Student: The target is a CENP-V/GFA domain-containing protein from Pseudomonadota. Its sequence is: MNNLTGSCLCGKVKIQVPDEFDFIGYCHCSECRKWSGSAFAAGGLFDEKDFSITAGEEFVSHYRKSGETELGFCRDCGSSLFSHKLKRGKYIVRLGVLDDVPSQRPNVHIFCASKAPWFDITDQLAHYDELP

The starting design is a 69-residue minibinder: QDVDVDALDRDELYDAIYEVAEEVFAELGNEKEAAMYSATTDEPSVREQRRVLRRLLRMARELERKRRQ

Predicted complex (target, then binder):
């Protein structure tokens, strides 16, 4: 099994995710910007059966954003780790917490209509105002 | 009757977006796009989700018109 390891800033939380994402890209939506504290969130989507917290589960706190979405972060250092899609049984990992390099690369920008006005996209990837 | 997008709450918006996207992209054979919708449908705000649903409904109507020729 090809798995990627990730960890929070303080190192207390460790996770494993698959090196095979159904979606891998950059989301510029307003809530992703607030949650990441960044111009965008970089994430990779995968099935919840392939997710595990391998260390420090007691340090993972959650914020229930909606009936579908639960956000996970380290309570000690604040690192944003994942978005859990409860009804669909999916996770989106924040790519920035990965310690291994994914074999896939982000290939799209979504919700660009909500892009931070101080940030310029300079790559040649496809981008959409919302979704294709 | 047509869907009143502004009357849907966040959970109803999510379900509607997912269902319509599944139908539209299955007909178009665009499985990558369907996966993208399932991944990101509930990441944005309610207002952003309404814009997505309106676009999907327009696409669905266009596909219906093309089928009828």
């Amino acid at each position: 099994m090809n798995n990627l390891t990730g960890s929070c800033l303080c190192g207390k939380v460790k996770i494993q995710v698959p090196d095979e994402f159904d979606f891998i890209g950059y989301c510029h939506c307003s809530e992703c910007r607030k949650w990441s504290g960044s111009a965008f969130a970089a994430g990779g989507l995968f099935d919840e059966k392939d997710f595990s917290i391998t260390a420090g589960e007691e340090f993972v706190s959650h914020y229930r954003k909606s009936g579908e979405t639960e956000l996970g972060f380290c309570r000690d250092c604040g690192s944003s780790l994942f978005s859990h899609k409860l009804k669909r049984g999916k996770y989106i990992v924040r790519l920035g917490v990965l310690d291994d390099v994914p074999s896939q690369r982000p290939n799209v920008h979504i919700f660009c209509a909500s892009k931070a006005p101080w940030f310029d996209i300079t790559d040649q990837l496809a981008h959409y105002d919302e979704l294709p | 009757q047509d869907v009143d997008v502004d009357a849907l709450d966040r959970d109803e918006l999510y379900d509607a977006i997912y269902e319509v996207a599944e139908e539209v992209f299955a007909e178009l054979g665009n499985e990558k796009e369907a996966a993208m919708y399932s991944a990101t449908t509930d990441e944005p705000s309610v207002r952003e989700q309404r814009r997505v649903l309106r676009r999907l409904l327009r696409m669905a109507r266009e596909l219906e018109r093309k089928r009828r020729q």

What is the site like?

Tutor: The target offers hydrophobic surface at Phe23, Leu45, Ile110, Phe111 and Leu131, alongside polar and charged residues such as Ser30, Glu31, Glu68, Thr69 and Lys85. All three binder helices reach the site. Every structure and outcome here comes from computation, with nothing measured experimentally.

Student: What does the first step, Asp11Ile in helix 1, do?

Tutor: It leaves predicted binding about the same, so the start remains the incumbent, our best design so far. Aspartate hydrogen-bonds to the backbone of target Gly67, while isoleucine only grazes target Lys87. That hydrogen bond appears dispensable.

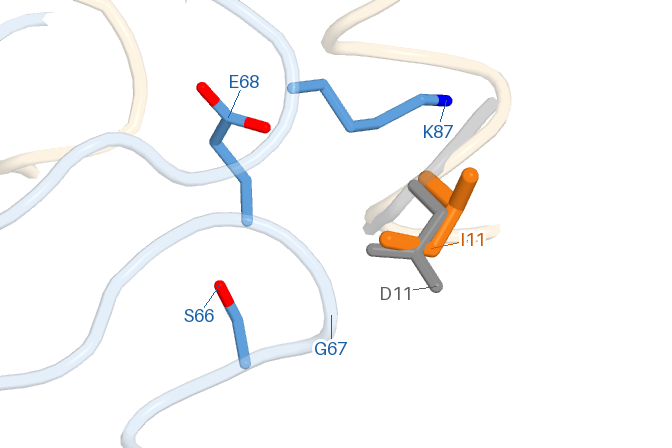
Asp11Ile, with the old side chain gray, the new one orange, and target Ser66, Gly67, Glu68 and Lys87 blue. Only one of the repeated predictions is pictured each time, with dashes for its possible hydrogen bonds; the text goes by what most predictions agree on, which may be fewer bonds.

Student: And Thr41Ala, in helix 2?

Tutor: This is a better predicted binder and becomes the incumbent. Neither residue keeps a steady contact with the target, and binder Tyr14 loses its hydrogen bonds to target Glu68 and Arg88, so the contacts do not explain the gain.

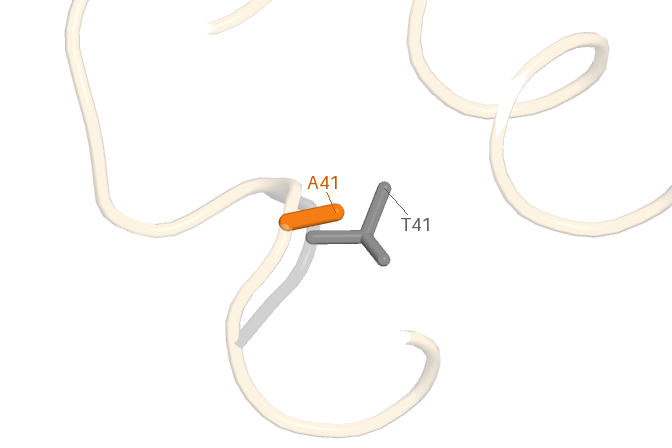
Thr41Ala, with no target residue near enough to be drawn.

Student: What about Asp42Ser, next door?

Tutor: It is predicted to boost binding greatly and is carried forward. Aspartate hydrogen-bonds to target Ser66 and Thr69, with a backbone bond to Lys65. Serine bonds to target Thr69 and Lys85. Both lie against target Glu68, so removing a negative charge probably relieves repulsion while preserving hydrogen bonding.

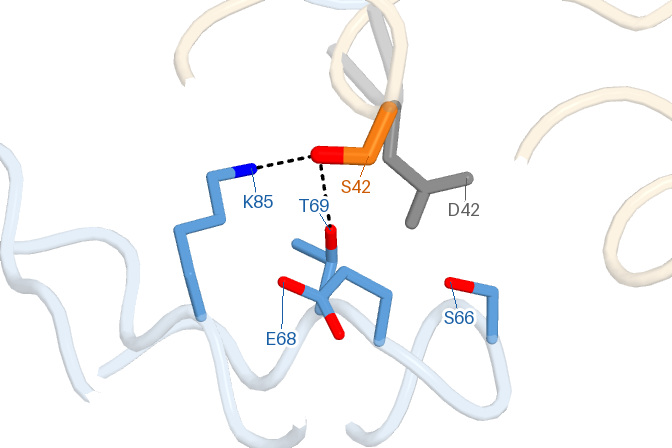
Asp42Ser with target Ser66, Glu68, Thr69 and Lys85.

Student: How does Phe25Thr in helix 1 fare?

Tutor: It is a poorer predicted binder and is dropped. Phenylalanine only brushes target Pro132, and threonine has no lasting target contact. So small an interface change explains little; the ring may instead support the binder's own fold.

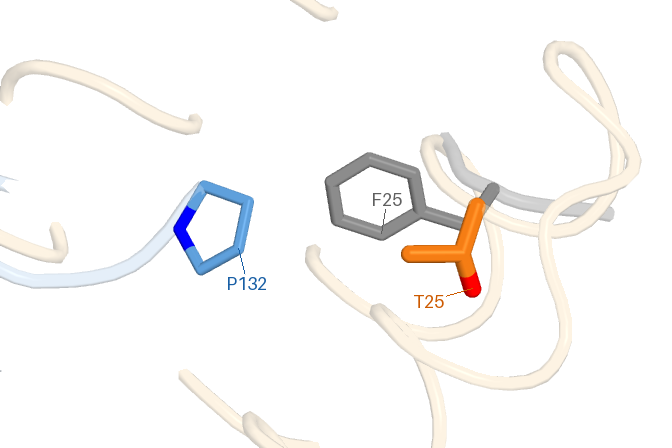
Phe25Thr near target Pro132.

Student: What happens with Glu48Ile, in helix 3?

Tutor: It is expected to reduce affinity sharply, so Glu48 stays. Glutamate rests against target Cys29 and Phe111 and hydrogen-bonds to Ser114 and to both the side chain and backbone of Ser30. Isoleucine retains just the Phe111 contact, since its hydrocarbon side chain cannot accept hydrogen bonds.

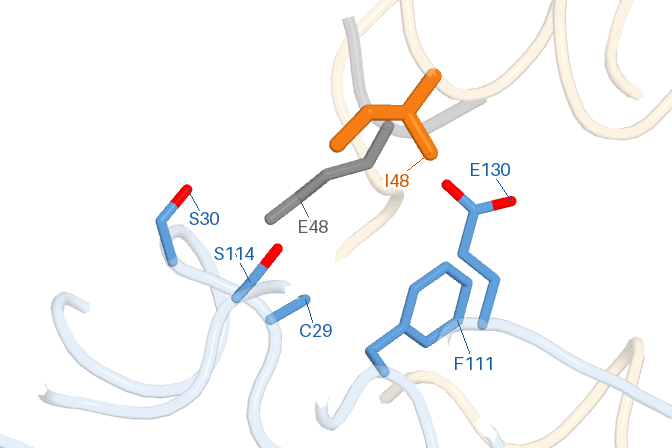
Glu48Ile with target Cys29, Ser30, Phe111 and Ser114.

Student: And Glu48Phe at the same position?

Tutor: This is also predicted to bind far worse than the incumbent. The ring lies against target Glu130, glutamate's contacts vanish, and the binder shifts on the target. Both replacements suggest that hydrophobic bulk cannot stand in for the bonds to the target's serines.

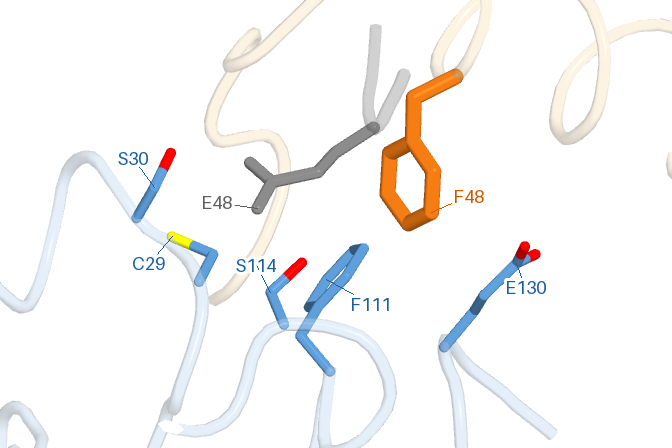
Glu48Phe with target Ser30, Phe111, Ser114 and Glu130.

Student: What does Ser42Thr do in helix 2?

Tutor: It is predicted to diminish binding greatly, and serine stays. Threonine keeps the hydrogen bond to target Lys85 but loses the one to Thr69, along with the packing against Glu68. Its extra methyl group may keep the hydroxyl from sitting where serine's does.

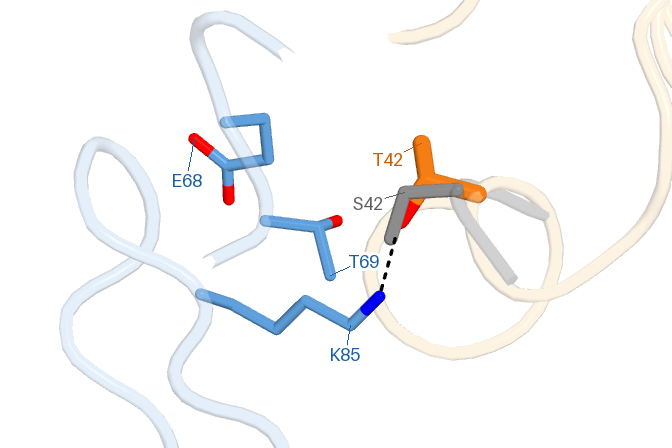
Ser42Thr with target Glu68, Thr69 and Lys85.

Student: How about Arg10Tyr in helix 1?

Tutor: That gives a much poorer predicted binder, which is set aside. Arginine forms a salt bridge with target Glu31, despite the nearby positive charge of target Lys65. Tyrosine hydrogen-bonds to that lysine and still touches target Ser66, but apparently cannot make up for the lost charge pair.

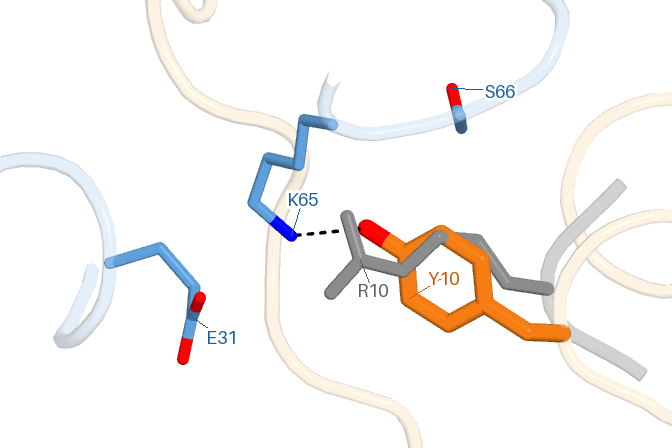
Arg10Tyr with target Glu31, Lys65 and Ser66.

Student: What comes of Tyr37Leu in helix 2?

Tutor: A large drop in affinity is expected, so the incumbent stands. Tyrosine lies against target Leu131 and Pro132 and hydrogen-bonds to the proline's backbone. Leucine, shorter and without a hydroxyl, reaches only Leu131. Binder Arg51 also loses a hydrogen bond to target Ser114.

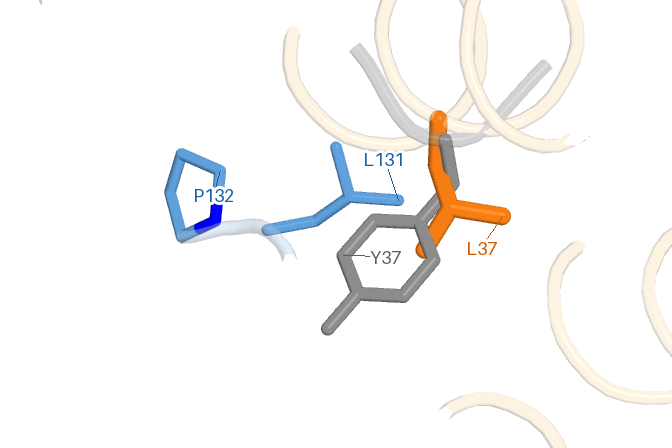
Tyr37Leu beside target Leu131 and Pro132.

Student: Back in helix 1, what about Asp11Tyr?

Tutor: It is predicted to bind far worse and is not kept. Tyrosine trades the hydrogen bond to target Gly67 for packing against Ser66 and Gly67. Since isoleucine gives up that bond harmlessly in the starting design, the bulky ring is the likelier problem.

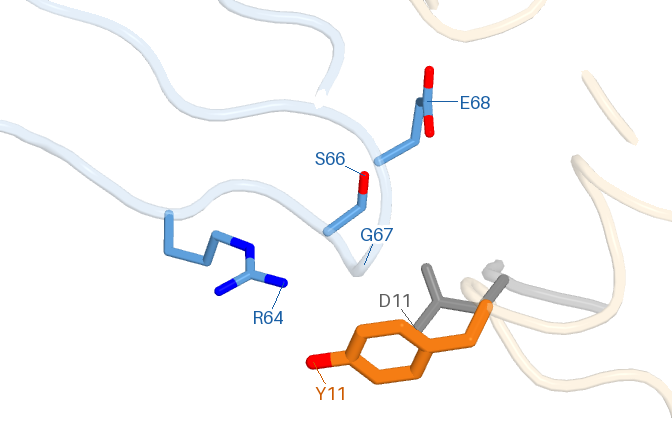
Asp11Tyr with target Arg64, Ser66, Gly67 and Glu68.

Student: And Asp15Pro, a turn further along?

Tutor: This step is expected to reduce affinity greatly, so Asp15 remains. Its salt bridge with target Lys87 disappears, and proline makes no stable contact in return. Proline also lacks the backbone NH that a helix uses, so it may distort helix 1.

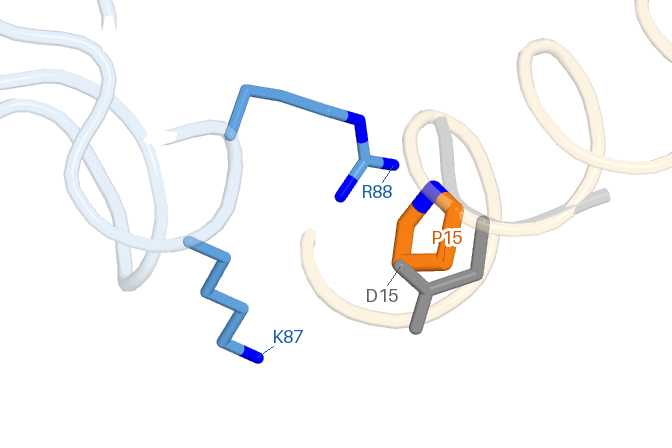
Asp15Pro near target Lys87 and Arg88.

Student: What does Glu48Asp + Val52Asn do in helix 3?

Tutor: The pair makes a far poorer predicted binder and is discarded. The shorter aspartate still reaches target Phe111 and Ser114 but loses Cys29 and Ser30. Asparagine keeps valine's contact with target Glu130 but not with Phe111. Either loss could matter, and this step cannot separate them.

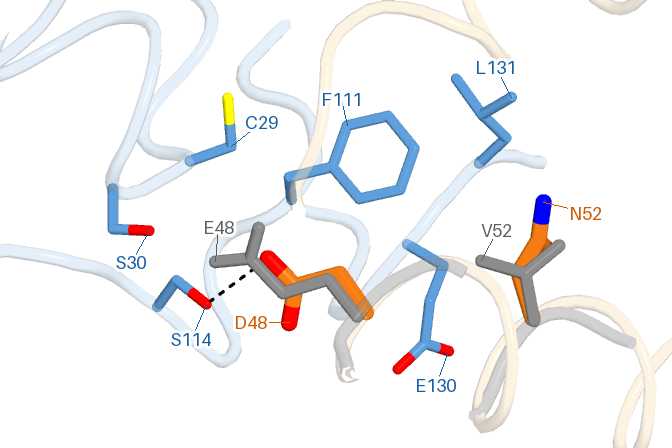
Glu48Asp + Val52Asn with target Cys29, Ser30, Phe111, Ser114 and Glu130.

Student: What about Glu33Tyr + Thr40Leu in helix 2?

Tutor: Together they are expected to enhance affinity, and both join the incumbent. Where glutamate rests on target Pro132, tyrosine hydrogen-bonds to its backbone, though binder Tyr37 loses its own bond there. Threonine touches target Ile110, whereas leucine also reaches Phe23 and Leu131. Fuller coverage of this hydrophobic patch plausibly helps, but neither edit can be credited alone.

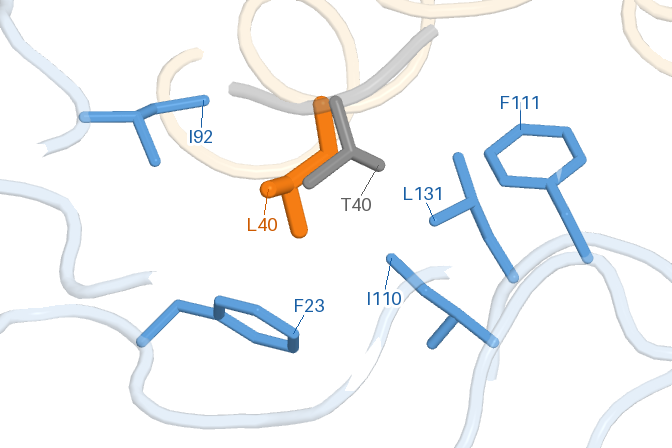
Thr40Leu with target Phe23, Ile92, Ile110, Phe111 and Leu131.

Student: How does Ala41Arg fare in that helix?

Tutor: It is predicted to diminish binding sharply, so alanine stays. Alanine lightly touches target Phe111 and Leu131, while arginine only skims Arg88. Binder Met36 and Ala39 also lose their contacts with target Leu45 and Arg88, respectively. With alanine favored over both threonine and arginine, a small side chain may help seat the helix.

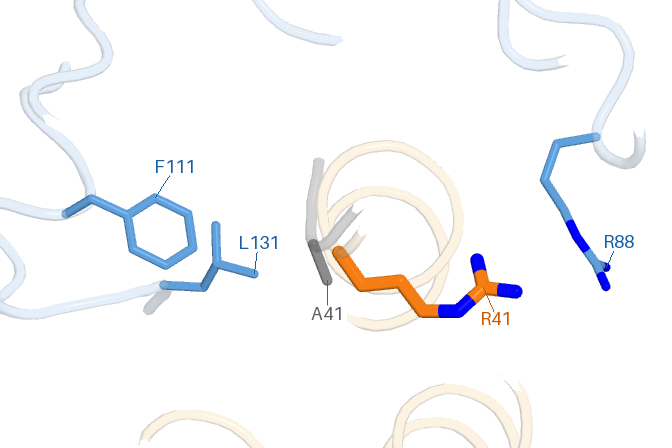
Ala41Arg with target Arg88, Phe111 and Leu131.

Student: And Glu43Asp + Ser45Asn, where helix 2 runs into a loop?

Tutor: Predicted binding is essentially unchanged, and the incumbent holds. Aspartate keeps the salt bridge to target Lys85 and adds one to Lys65, but loses Ser83 and Ile92. Asparagine stays against target Glu31 and gains a hydrogen bond to Ser30, while binder Glu48 loses one to that serine. The gains and losses may cancel.

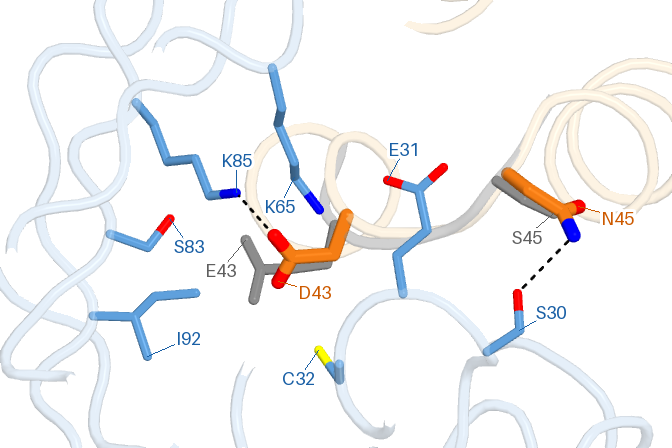
Glu43Asp + Ser45Asn with target Ser30, Glu31, Lys65, Ser83, Lys85 and Ile92.

Student: What happens with Ala35Gly in helix 2?

Tutor: It is predicted to bind about as well and is not adopted. Alanine's methyl group rests on target Arg88, which glycine hardly reaches. That contact seems to contribute little.

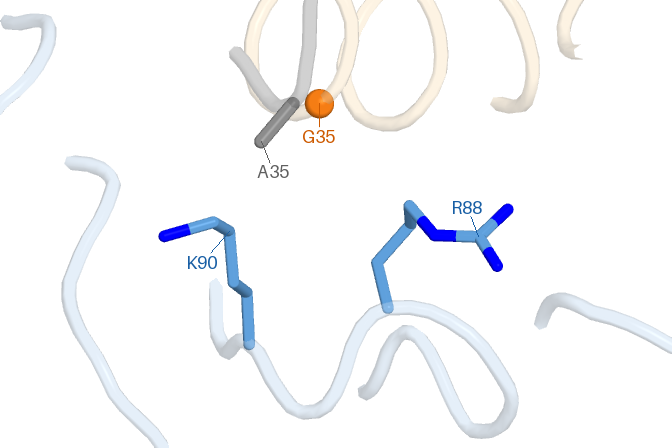
Ala35Gly near target Arg88 and Lys90.

Student: And Met36His, beside it?

Tutor: Expected affinity stays level, so methionine is retained. Both side chains contact target Leu45, but histidine exchanges target Phe23 for Asp22. The position appears to tolerate a more polar residue of similar size.

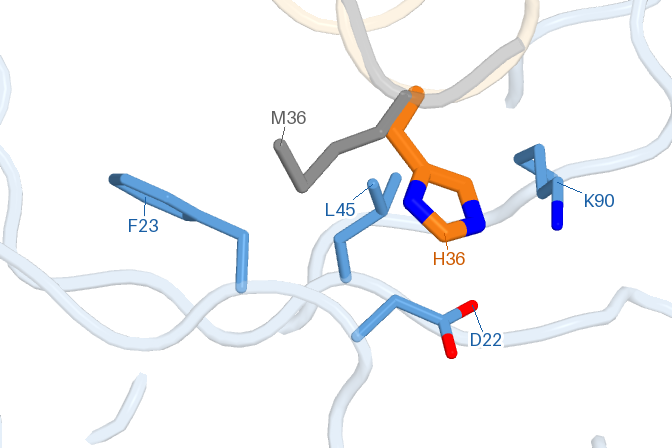
Met36His with target Asp22, Phe23, Leu45 and Lys90.

Student: What does Pro44Ile do in the loop before helix 3?

Tutor: It yields a much poorer predicted binder, so proline stays. Both residues sit against target Cys29 and Phe111, so those contacts do not explain it. Proline's rigid ring may hold the loop and its flanking helices in place. That would fit the changes elsewhere, where binder Tyr14 and Tyr33 lose hydrogen bonds to the target.

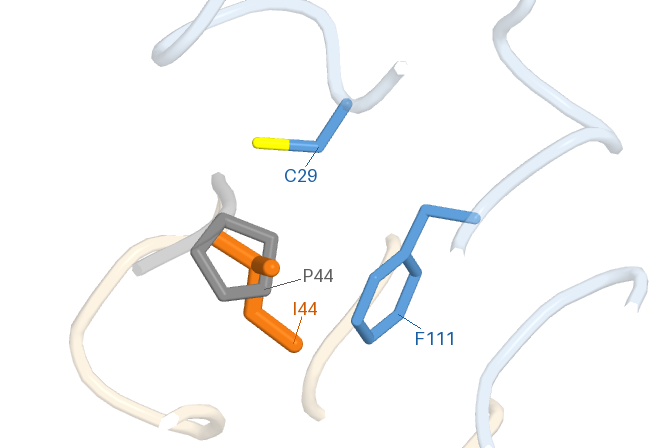
Pro44Ile beside target Cys29 and Phe111.

Student: Which design ranks best overall?

Tutor: The incumbent carrying Glu33Tyr + Thr40Leu + Thr41Ala + Asp42Ser, a far better predicted binder than the start. Its sequence is: QDVDVDALDRDELYDAIYEVAEEVFAELGNEKYAAMYSALASEPSVREQRRVLRRLLRMARELERKRRQ

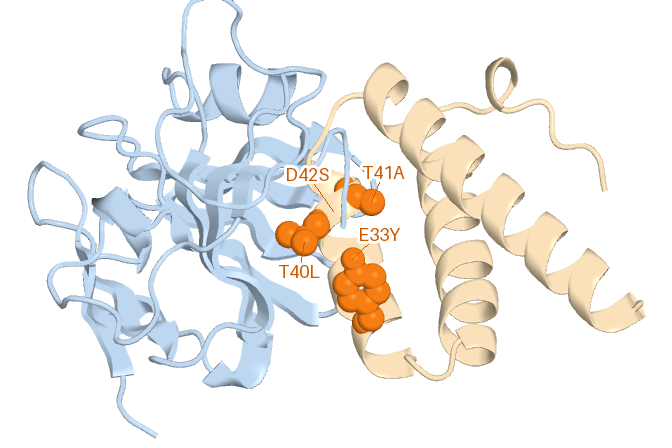
The whole final complex, with the target pale blue, the binder pale orange, and side chains that differ from the start as orange spheres.

Student: So what does this target want from a binder?

Tutor: The predictions favor closely fitted polar contacts: a small, neutral serine at binder position 42 for target Thr69 and Lys85, and glutamate at 48 for target Ser30 and Ser114. On helix 1 they favor complementary charges, with binder Arg10 and Asp15 meeting target Glu31 and Lys87. Binder position 43 pairs with target Lys85 using either acid, though aspartate appears only alongside Ser45Asn.

Around the hydrophobic surface, they favor binder Tyr37 on target Leu131, binder Pro44 on target Cys29 and Phe111, and the binder's Tyr33 and Leu40 as a pair, with a small alanine at 41. Binder positions 35 and 36 look more forgiving.

They argue against hydrophobic replacements for the binder's Glu48, aspartate or threonine at 42, tyrosine at 10 or 11, arginine at 41 and proline at 15. They also favor keeping binder Phe25, even though it scarcely meets the target.